# A minibinder at the surface of 3-oxoacyl-[acyl-carrier protein] reductase

The target was a fungal 3-oxoacyl-[acyl-carrier protein] reductase, from leotiomyceta: MSDKSFQGKVIALTGGGQGIGLATARILASRGAIVSLADSNPATLAEVEKEFKGKGWPVHVEVVDVRKRDSVDNWINTTVGKFGRLDGAANIAGTVGKQLFKAPVAEIDDNDWNLVMGVNVTGTMNCLRAELNHLVDGGSIVNISSTHGSKGDPGCSAYVTSKHAVIGLTKCAARDYGGRGIRVNTVAPGGTKTPLMKNVVGDTPPPATSALKRYGEPEEIGHLIIWLLGPESSFCTGELYRCDGGEFC

The starting design was a helical minibinder of 88 residues: MSREERRKERIKAMADRQVRRFLEFFQEDGGMDEEYAAELLREYDEIARRAYEKLVASGEDVLGMTEDELQLAFRRKVRAAIREMEAE

Co-folded model of the target and the binder:
Amino acid sequence: MSDKSFQGKVIALTGGGQGIGLATARILASRGAIVSLADSNPATLAEVEKEFKGKGWPVHVEVVDVRKRDSVDNWINTTVGKFGRLDGAANIAGTVGKQLFKAPVAEIDDNDWNLVMGVNVTGTMNCLRAELNHLVDGGSIVNISSTHGSKGDPGCSAYVTSKHAVIGLTKCAARDYGGRGIRVNTVAPGGTKTPLMKNVVGDTPPPATSALKRYGEPEEIGHLIIWLLGPESSFCTGELYRCDGGEFC
Amino acid sequence: MSREERRKERIKAMADRQVRRFLEFFQEDGGMDEEYAAELLREYDEIARRAYEKLVASGEDVLGMTEDELQLAFRRKVRAAIREMEAE
């Protein structure tokens, strides 16, 4: 069935090599979007590029370190140079760092703090800055936080702080650019299946505690991202959208 | 079931919950290197196993704790397990 609702739209995504990012990219491309995919893993990007070209889907892939302004600026400049416009973006790249669940606040390692803040906060800001300087009026940006963007857990300070900060960036960008009809929103995923989980957890993952009694599929998060990128969410900006199967209800 | 069996079962449920929550954080990030993520997860699974054993051995009144109190008690044993592993 031929849903071409994104025909001719140019969408930039970080974290596009696997998981939620790749699932989102596939759906966008199937709906006619031209996608520009950034990730830190060149082998993963090469496989995605082969897949997309094999399906006749226009694509650009690029190895990007979101912590580095010049890396992000060069990626977005290349995207606009190749495709002539930028209609939307999904800033999905992130990291949990090395100390997740291990270090209370007084035992935080500076290098791990700087890594997590650098990828999740500075990286999101670098992407927002580059994207907003090129985005068409009426464009849309989605940032990825976490259910931990609105609560804390022991031993998770760098990650939790960083995901709270993403929501703050979203609110400010929405206020700064609403006059151009630009919308900026955050999606907060809950537990979502990935191939990584199968390889590490083995045969039986712990049972889900969400109201729906299951983990989400990457495509289910992707559909919400795409709805926020599209015209049907035109009155939605500056807001946090949980997609967690009811874990927080 | 005995009181001690119920106590161990509650500690095991907490340990399993913490491993599940750890896994959920990876599921949000999309771009993390798979081998590195797998290594962190295997490390945390071992930490959780040791924390389970330490909390069982502690004799603490787990059945009298709220979930928040139990989580904090478990996390204290996580820190002890990390110190033990670093000394090895």
């Amino acid at each position: 069935m031929s849903d071409k609702s994104f025909q001719g739209k140019v969408i930039a995504l970080t974290g596009g090599g696997q998981g939620i990012g790749l699932a989102t990219a596939r759906i966008l491309a199937s709906r006619g979007a031209i996608v520009s995919l950034a990730d830190s893993n060149p082998a993963t990007l090469a496989e995605v590029e082969k897949e997309f070209k094999g399906k006749g889907w226009p694509v650009h892939v690029e190895v990007v370190d979101v912590r580095k302004r010049d890396s992000v600026d060069n990626w977005i400049n290349t995207t606009v140079g190749k495709f002539g416009r930028l209609d939307g973006a999904a800033n999905i790249a992130g990291t949990v760092g090395k100390q997740l669940f291990k270090a209370p606040v007084a035992e935080i390692d500076d290098n791990d703090w700087n890594l997590v803040m650098g990828v999740n906060v500075t990286g999101t800001m670098n992407c927002l800055r580059a994207e907003l300087n090129h985005l068409v009026d009426g464009g849309s940006i989605v940032n990825i936080s976490s259910t931990h963007g609105s609560k804390g857990d022991p031993g998770c300070s760098a990650y939790v702080t960083s995901k709270h900060a993403v929501i703050g960036l979203t609110k400010c960008a929405a206020r700064d650019y609403g006059g151009r009809g630009i919308r900026v929103n955050t999606v907060a995923p809950g537990g979502t299946k990935t191939p990584l989980m199968k390889n590490v957890v083995g045969d039986t993952p712990p049972p889900a505690t969400s109201a729906l009694k299951r983990y989400g599929e990457p495509e289910e998060i992707g559909h919400l991202i795409i709805w926020l990128l599209g015209p049907e969410s035109s009155f939605c900006t500056g807001e946090l959208y949980r997609c967690d199967g009811g874990e927080f209800c | 079931m005995s009181r001690e069996e119920r106590r161990k079962e509650r500690i095991k449920a907490m340990a399993d919950r913490q491993v599940r929550r750890f896994l959920e954080f990876f599921q949000e990030d999309g771009g993390m290197d798979e081998e590195y993520a797998a290594e962190l997860l295997r490390e945390y699974d071992e930490i959780a196993r040791r924390a389970y054993e330490k909390l069982v051995a502690s004799g603490e009144d787990v059945l009298g704790m709220t979930e928040d109190e139990l989580q904090l008690a478990f996390r204290r044993k996580v820190r002890a397990a990390i110190r033990e592993m670093e000394a090895e």

The site was built mostly from loops. The binder's first helix lay against target Leu100, Phe101, His148 and Tyr159, and also reached target Met197 and Pro206. The loop after it ran past target Gln18, Gly94 and Val96. The second helix touched target Leu196, Val200 and Lys102, while the third met target Pro154 and Glu107.

Every structure and effect described here was computed rather than measured, with each outcome resting on a prediction of the interface. Each round mutated the working design, meaning the best one so far, and was judged against it.

## The first two helices and their connecting loop

Consider first E34H, which tended to leave predicted binding alone. Binder Glu34, early in the second helix, had rested against target Leu196. Histidine kept that contact and added packing and hydrogen bonds with target Gln18, while elsewhere binder Leu23 lost touch with target Met197. The new bonds brought no net benefit, and the starting sequence remained the working design.

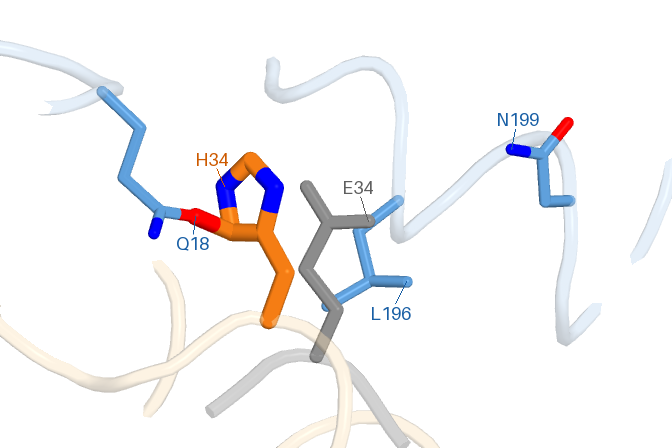
E34H near target Gln18, Leu196 and Asn199, with the old side chain in gray, the new one in orange and target residues in blue. Throughout, dashed lines are the polar contacts of just the one model drawn; some don't hold up in repeat predictions, and the text doesn't count them.

With F25I swapped in, the binder was expected to bind much like the working design. Binder Phe25, on the first helix, had sat in a largely hydrophobic pocket of target Leu100, Phe101, His148, Cys156 and Tyr159. The shorter isoleucine reached all of these except Cys156, suggesting that the pocket did not require an aromatic ring. The mutation was not kept.

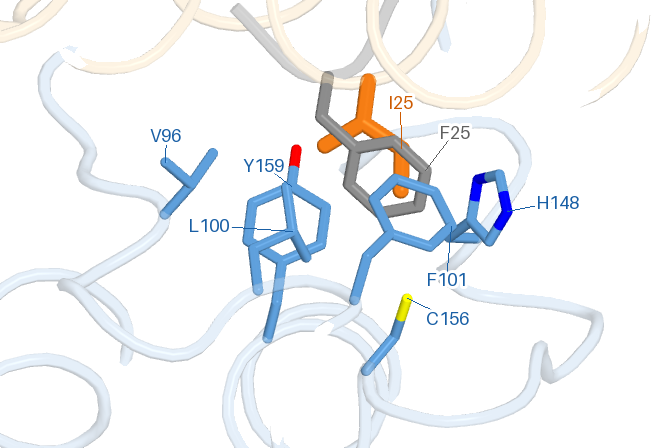
F25I among target Val96, Leu100, Phe101, His148, Cys156 and Tyr159.

Incorporating R20E, M32L and E43H together reduced predicted affinity. Beforehand, binder Arg20 had leaned on target Pro206, binder Met32 had covered target Val96, and binder Glu43 had formed a salt bridge with target Lys102. The variant could not be placed reliably, so its contacts were unknown. Giving up the salt bridge for a mostly neutral histidine was a plausible cost, but no single mutation could be blamed, and the set was dropped.

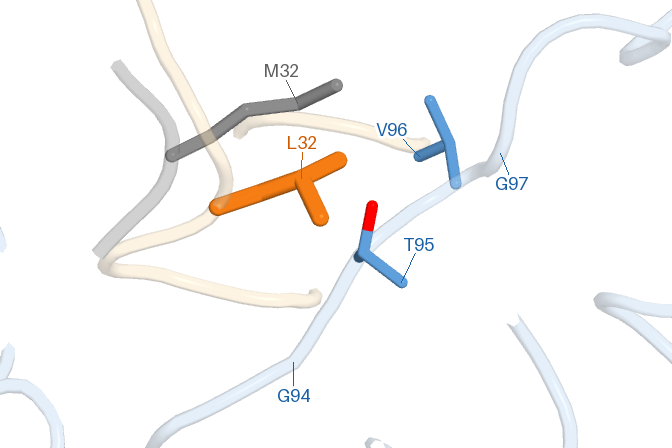
M32L beside target Gly94, Thr95, Val96 and Gly97, with the variant laid onto the earlier design's pose.

The next round combined Q18S, M32Q and R75T, which made little difference to modelled binding. Binder position 18 only grazed target Phe101, whether as glutamine or serine. In the connecting loop, binder Gln32 traded methionine's contacts with target Val96 and Gln18 for packing and a hydrogen bond with target Thr95, a reasonable partner for an amide. On the third helix, the short binder Thr75 lost arginine's hold on target Pro154. None of these was carried forward.

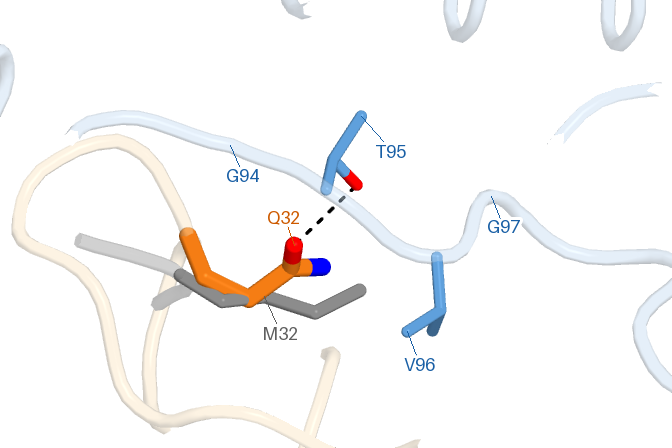
M32Q alongside the target loop from Gly94 to Gly97.

Swapping in E34M gave a binder predicted to be on a par with the working design. Methionine lay against target Pro195 as well as Leu196, which the glutamate had already touched. A nonpolar side chain suited those neighbours, but the extra contact made no evident difference, and binder Glu34 stayed.

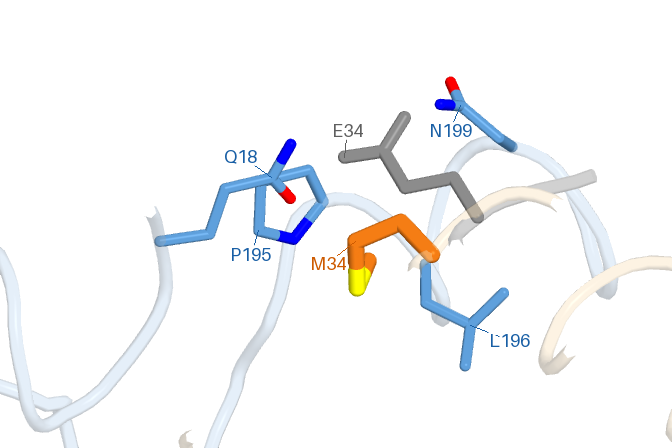
E34M with target Gln18, Pro195, Leu196 and Asn199.

## The third helix and target Glu107

Introducing R79E did not appreciably alter computed affinity. Binder Arg79 had lain against target Glu107, whereas glutamate found no stable partner, as one might expect beside another acid. That contact apparently contributed little in this design, and the arginine remained.

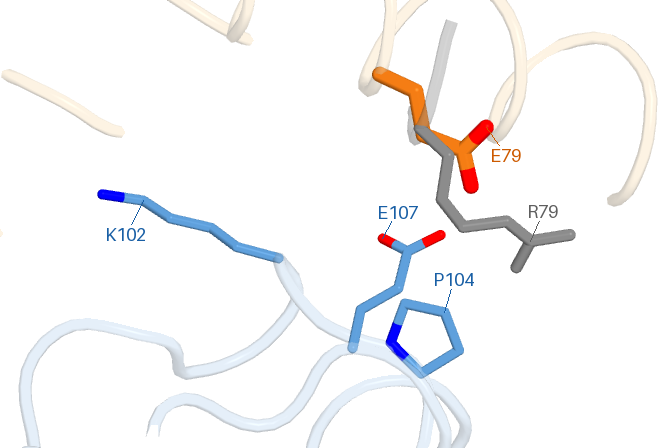
R79E near target Lys102, Pro104 and Glu107.

## Around target Tyr159 and Thr209

Consider next D29P, which tended to leave predicted binding where it was. In the connecting loop, binder Asp29 had touched target Gly94 and Tyr159 and paired with target Lys163. Proline instead met target Gln18 and Ile92, while binder Glu28 took over the salt bridge and gave up its hydrogen bond to target Ser146. The neighbouring acid may thus have covered the loss. The working design was unchanged.

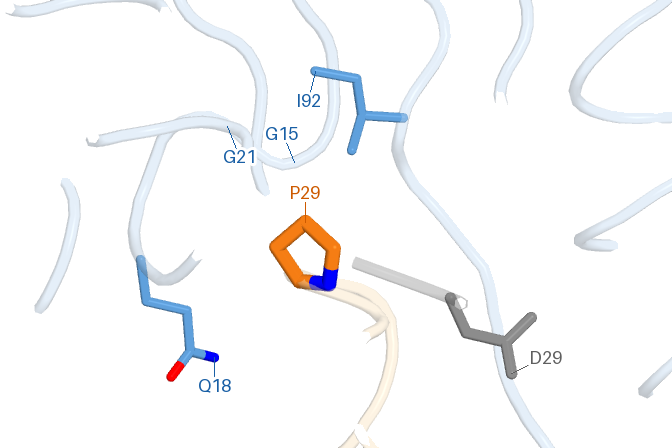
D29P near target Gly15, Gln18, Gly21 and Ile92, with the old binder laid onto the new pose.

With F25M swapped in, the design ended up a stronger binder in the prediction. Methionine touched the same target residues as phenylalanine had, including the Cys156 that isoleucine missed, and binder Glu28 gained contact with target Pro189. The pocket contacts alone therefore did not explain the gain. Perhaps a long, flexible side chain fitted more comfortably than either a rigid ring or a short, branched one. F25M entered the working design.

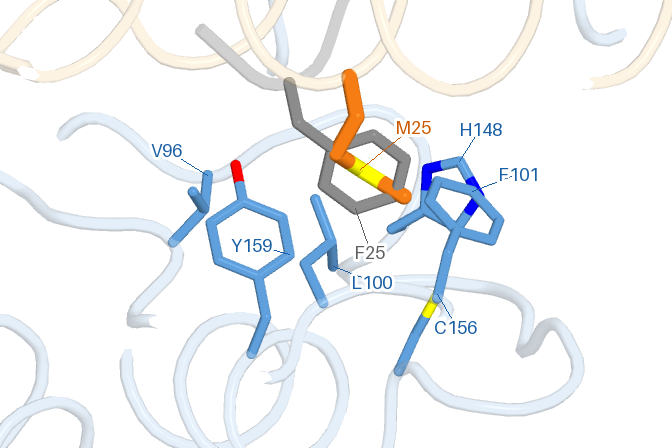
F25M surrounded by target Val96, Leu100, Phe101, His148, Cys156 and Tyr159.

Incorporating R20E, D29S and D45M boosted predicted affinity. Where binder Arg20 had touched target Pro206, glutamate settled against target Ala208, Thr209 and Tyr215, hydrogen bonding to both the backbone and side chain of Thr209, a good use of a carboxylate. Binder Ser29 touched target Gln18 and gave up aspartate's links to target Gly94, Tyr159 and Lys163. On the second helix, binder Asp45 had put a charge against target Val200, and methionine now offered a nonpolar partner to target Val201.

The first helix also gained contacts with target Pro206 and Pro207. All three mutations were carried forward, though the credit could not be divided among them. R20E had also belonged to an unfavorable set, which shows how little a combined result says about any one member.

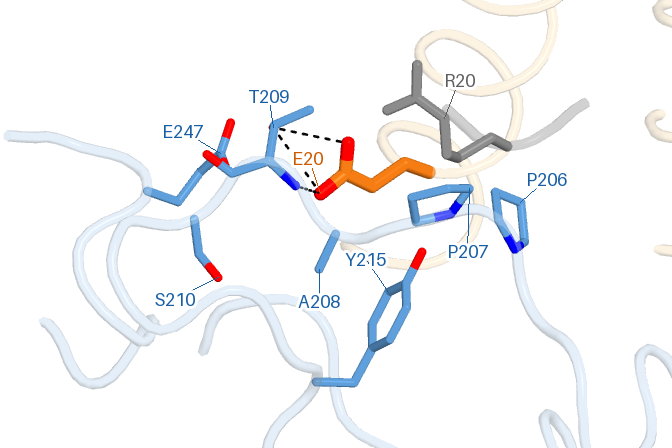
R20E beside the target stretch from Pro206 to Ser210, with target Tyr215 and Glu247.

## The second helix and target Lys102

The following round brought E43W, which greatly worsened predicted binding. Binder Glu43 had paired with target Lys102, and the bulky, uncharged tryptophan could not supply that salt bridge. No dependable pose emerged to show what it did instead. Since the earlier set containing E43H had also fared badly, the charge pair seemed important. The glutamate was retained.

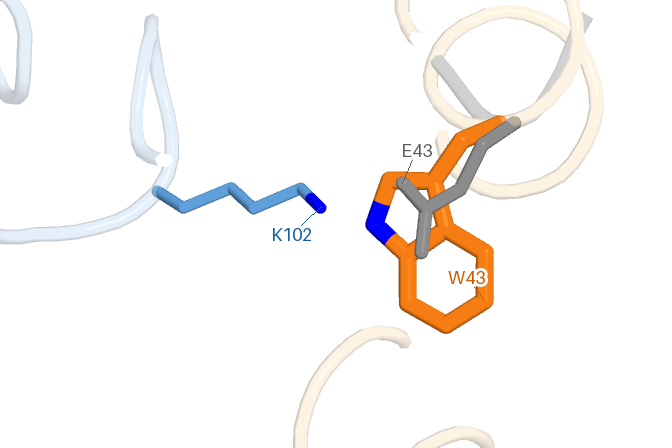
E43W and target Lys102, with the variant laid onto the earlier design's pose.

## The first helix near target Tyr215 and Gly191

Swapping in E20P, F22V and L23F left a binder predicted to be weaker. Binder Pro20 lost the hydrogen bonds to target Thr209 and only brushed that loop. Binder Val22 kept target Phe101 but no longer reached Leu100, while the larger binder Phe23 added target Val201 and Pro205 to leucine's contacts. The lost interactions, or the strain of proline in a helix, may have outweighed that extra packing, though the effects were not separated. The set was discarded.

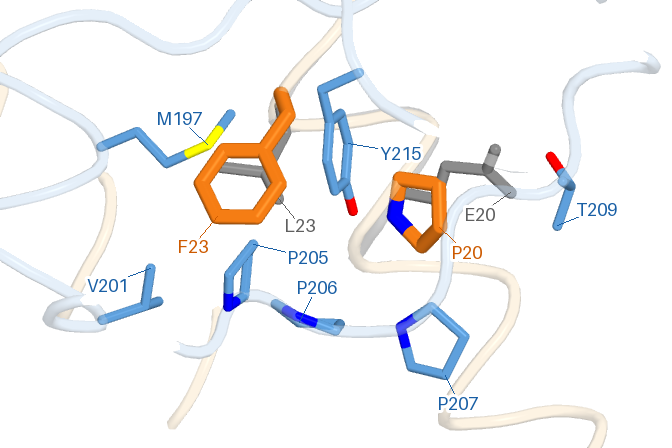
L23F and E20P with target Met197, Val201, Pro205, Pro206, Pro207, Thr209 and Tyr215.

Incorporating E24P left expected affinity about the same. Binder Glu24 had touched target Gly191 and sat close to the like charge of target Glu247. Proline removed that pairing and lay against target Gly190 and Gly191, while binder Phe22 lost contact with target Leu100. Relief of repulsion may have been offset by lost packing or helix strain, and the mutation was not adopted.

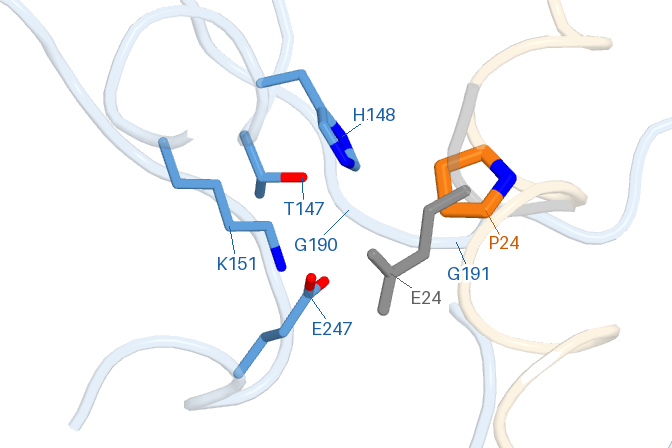
E24P among target Thr147, His148, Lys151, Gly190, Gly191 and Glu247.

## The third helix and target Pro154

Now consider R75F, which tended to improve modelled binding. Binder Arg75 had been resting on target Pro154 alone, but phenylalanine spread across target Lys102, Pro104, Pro154 and Gly155. Proline rings and the aliphatic part of lysine make good surfaces for an aromatic ring. Since losing the arginine had been tolerated in the set containing R75T, the gain probably came from this added packing. Phe75 joined the working design.

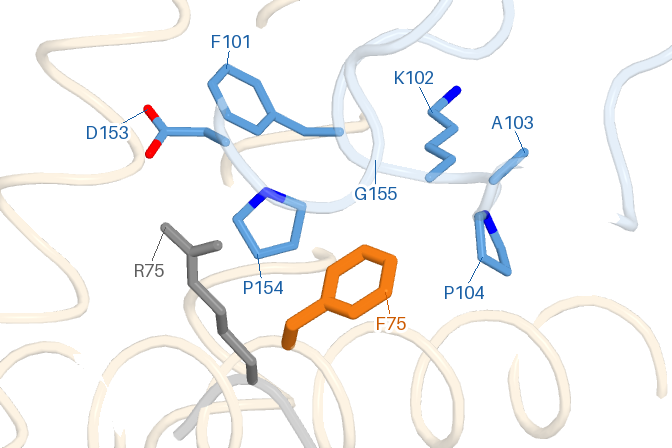
R75F with the target segments Phe101 to Pro104 and Asp153 to Gly155.

## Around target Lys98, Leu196 and Val96

With Y36F swapped in, the binder was predicted to behave much like the working design. Binder Tyr36, on the second helix, had scarcely reached target Lys98. Without the hydroxyl, the ring packed against that lysine, but the contact seemed to matter little, and the tyrosine stayed.

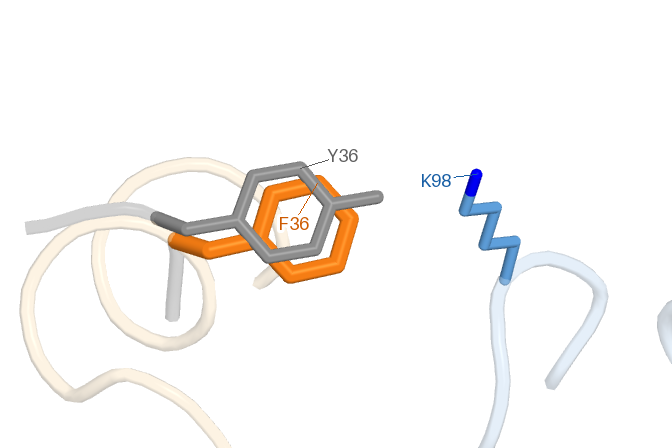
Y36F next to target Lys98.

Introducing E34F sharply reduced predicted affinity. By then binder Glu34 only skimmed target Leu196 and Asn199, and the variant had no trustworthy pose, so the contacts did not explain the drop. Histidine and methionine had been tolerated here in the starting design, which argued against a simple need for negative charge. The larger ring, or the changes made since, may have been responsible. The mutation was dropped.

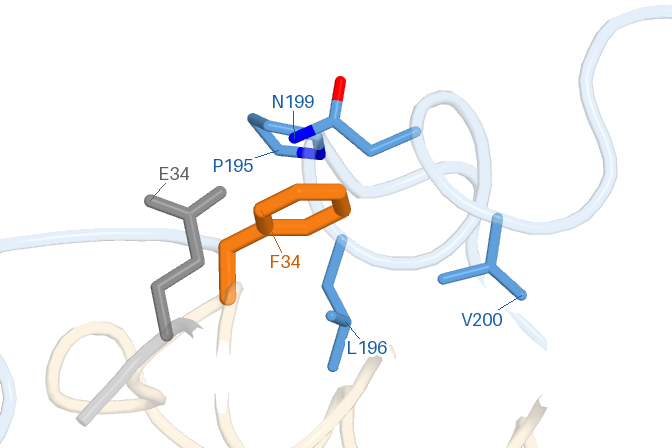
E34F near target Pro195, Leu196, Asn199 and Val200, with the variant laid onto the earlier design's pose.

Then came F26V, which improved computed binding. Binder Phe26, near the end of the first helix, had touched target Val96 and Leu196, and valine kept only Val96. Nearby, binder Gln27 gained a hydrogen bond to target Thr194. Binder Arg21 left its salt bridge with target Asp153 and the like charge of target Lys151, and met target Thr209 and Glu247 instead. The smaller side chain may have let the helix settle more favorably, and it was kept.

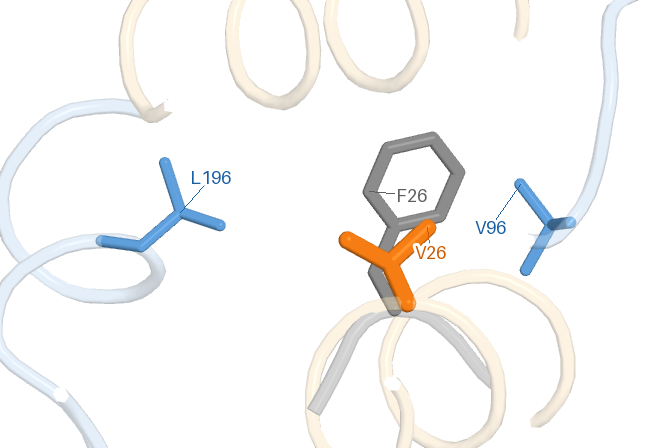
F26V with target Val96 and Leu196.

## The interface as a whole

The best design carried R20E, F25M, F26V, D29S, D45M and R75F. It had a confidently modelled interface and was predicted to bind far better than the start.

Its sequence was: MSREERRKERIKAMADRQVERFLEMVQESGGMDEEYAAELLREYMEIARRAYEKLVASGEDVLGMTEDELQLAFFRKVRAAIREMEAE

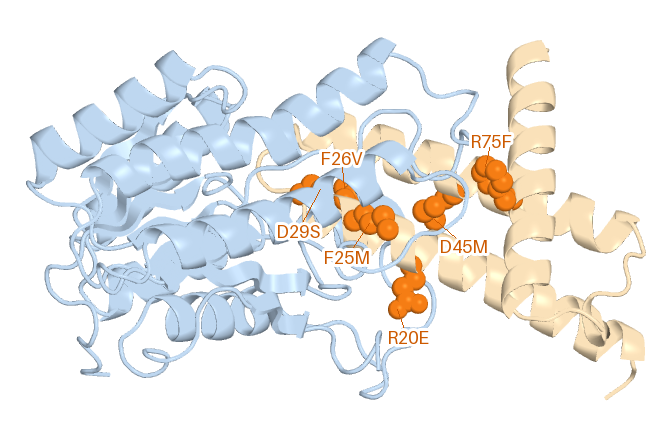
The whole final complex, with the target in pale blue, the binder in pale orange and side chains that differ from the start as orange spheres.

The predictions favored a first helix with well-fitted hydrophobic side chains: methionine at binder position 25 between target Leu100, Phe101, His148 and Tyr159, and a small valine at 26 against target Val96. Binder Phe22 and Leu23 completed that packing. On the third helix, they favored an aromatic ring at position 75, spanning target Pro104 and Pro154.

Among polar contacts, the clearest preference was for glutamate at binder position 43, facing target Lys102. Binder Glu20 bonded to target Thr209, a small Ser29 in the connecting loop and a nonpolar Met45 against target Val201 were favored as a group. The changes tried at binder positions 24, 36 and 79 made little difference.

The predictions argued against tryptophan at binder position 43, phenylalanine at 34, and the combination of proline at 20, valine at 22 and phenylalanine at 23. Added bulk was no general remedy on this target: an aromatic ring was favored against its proline surface, while at binder positions 25 and 26 a more flexible or smaller side chain was preferred.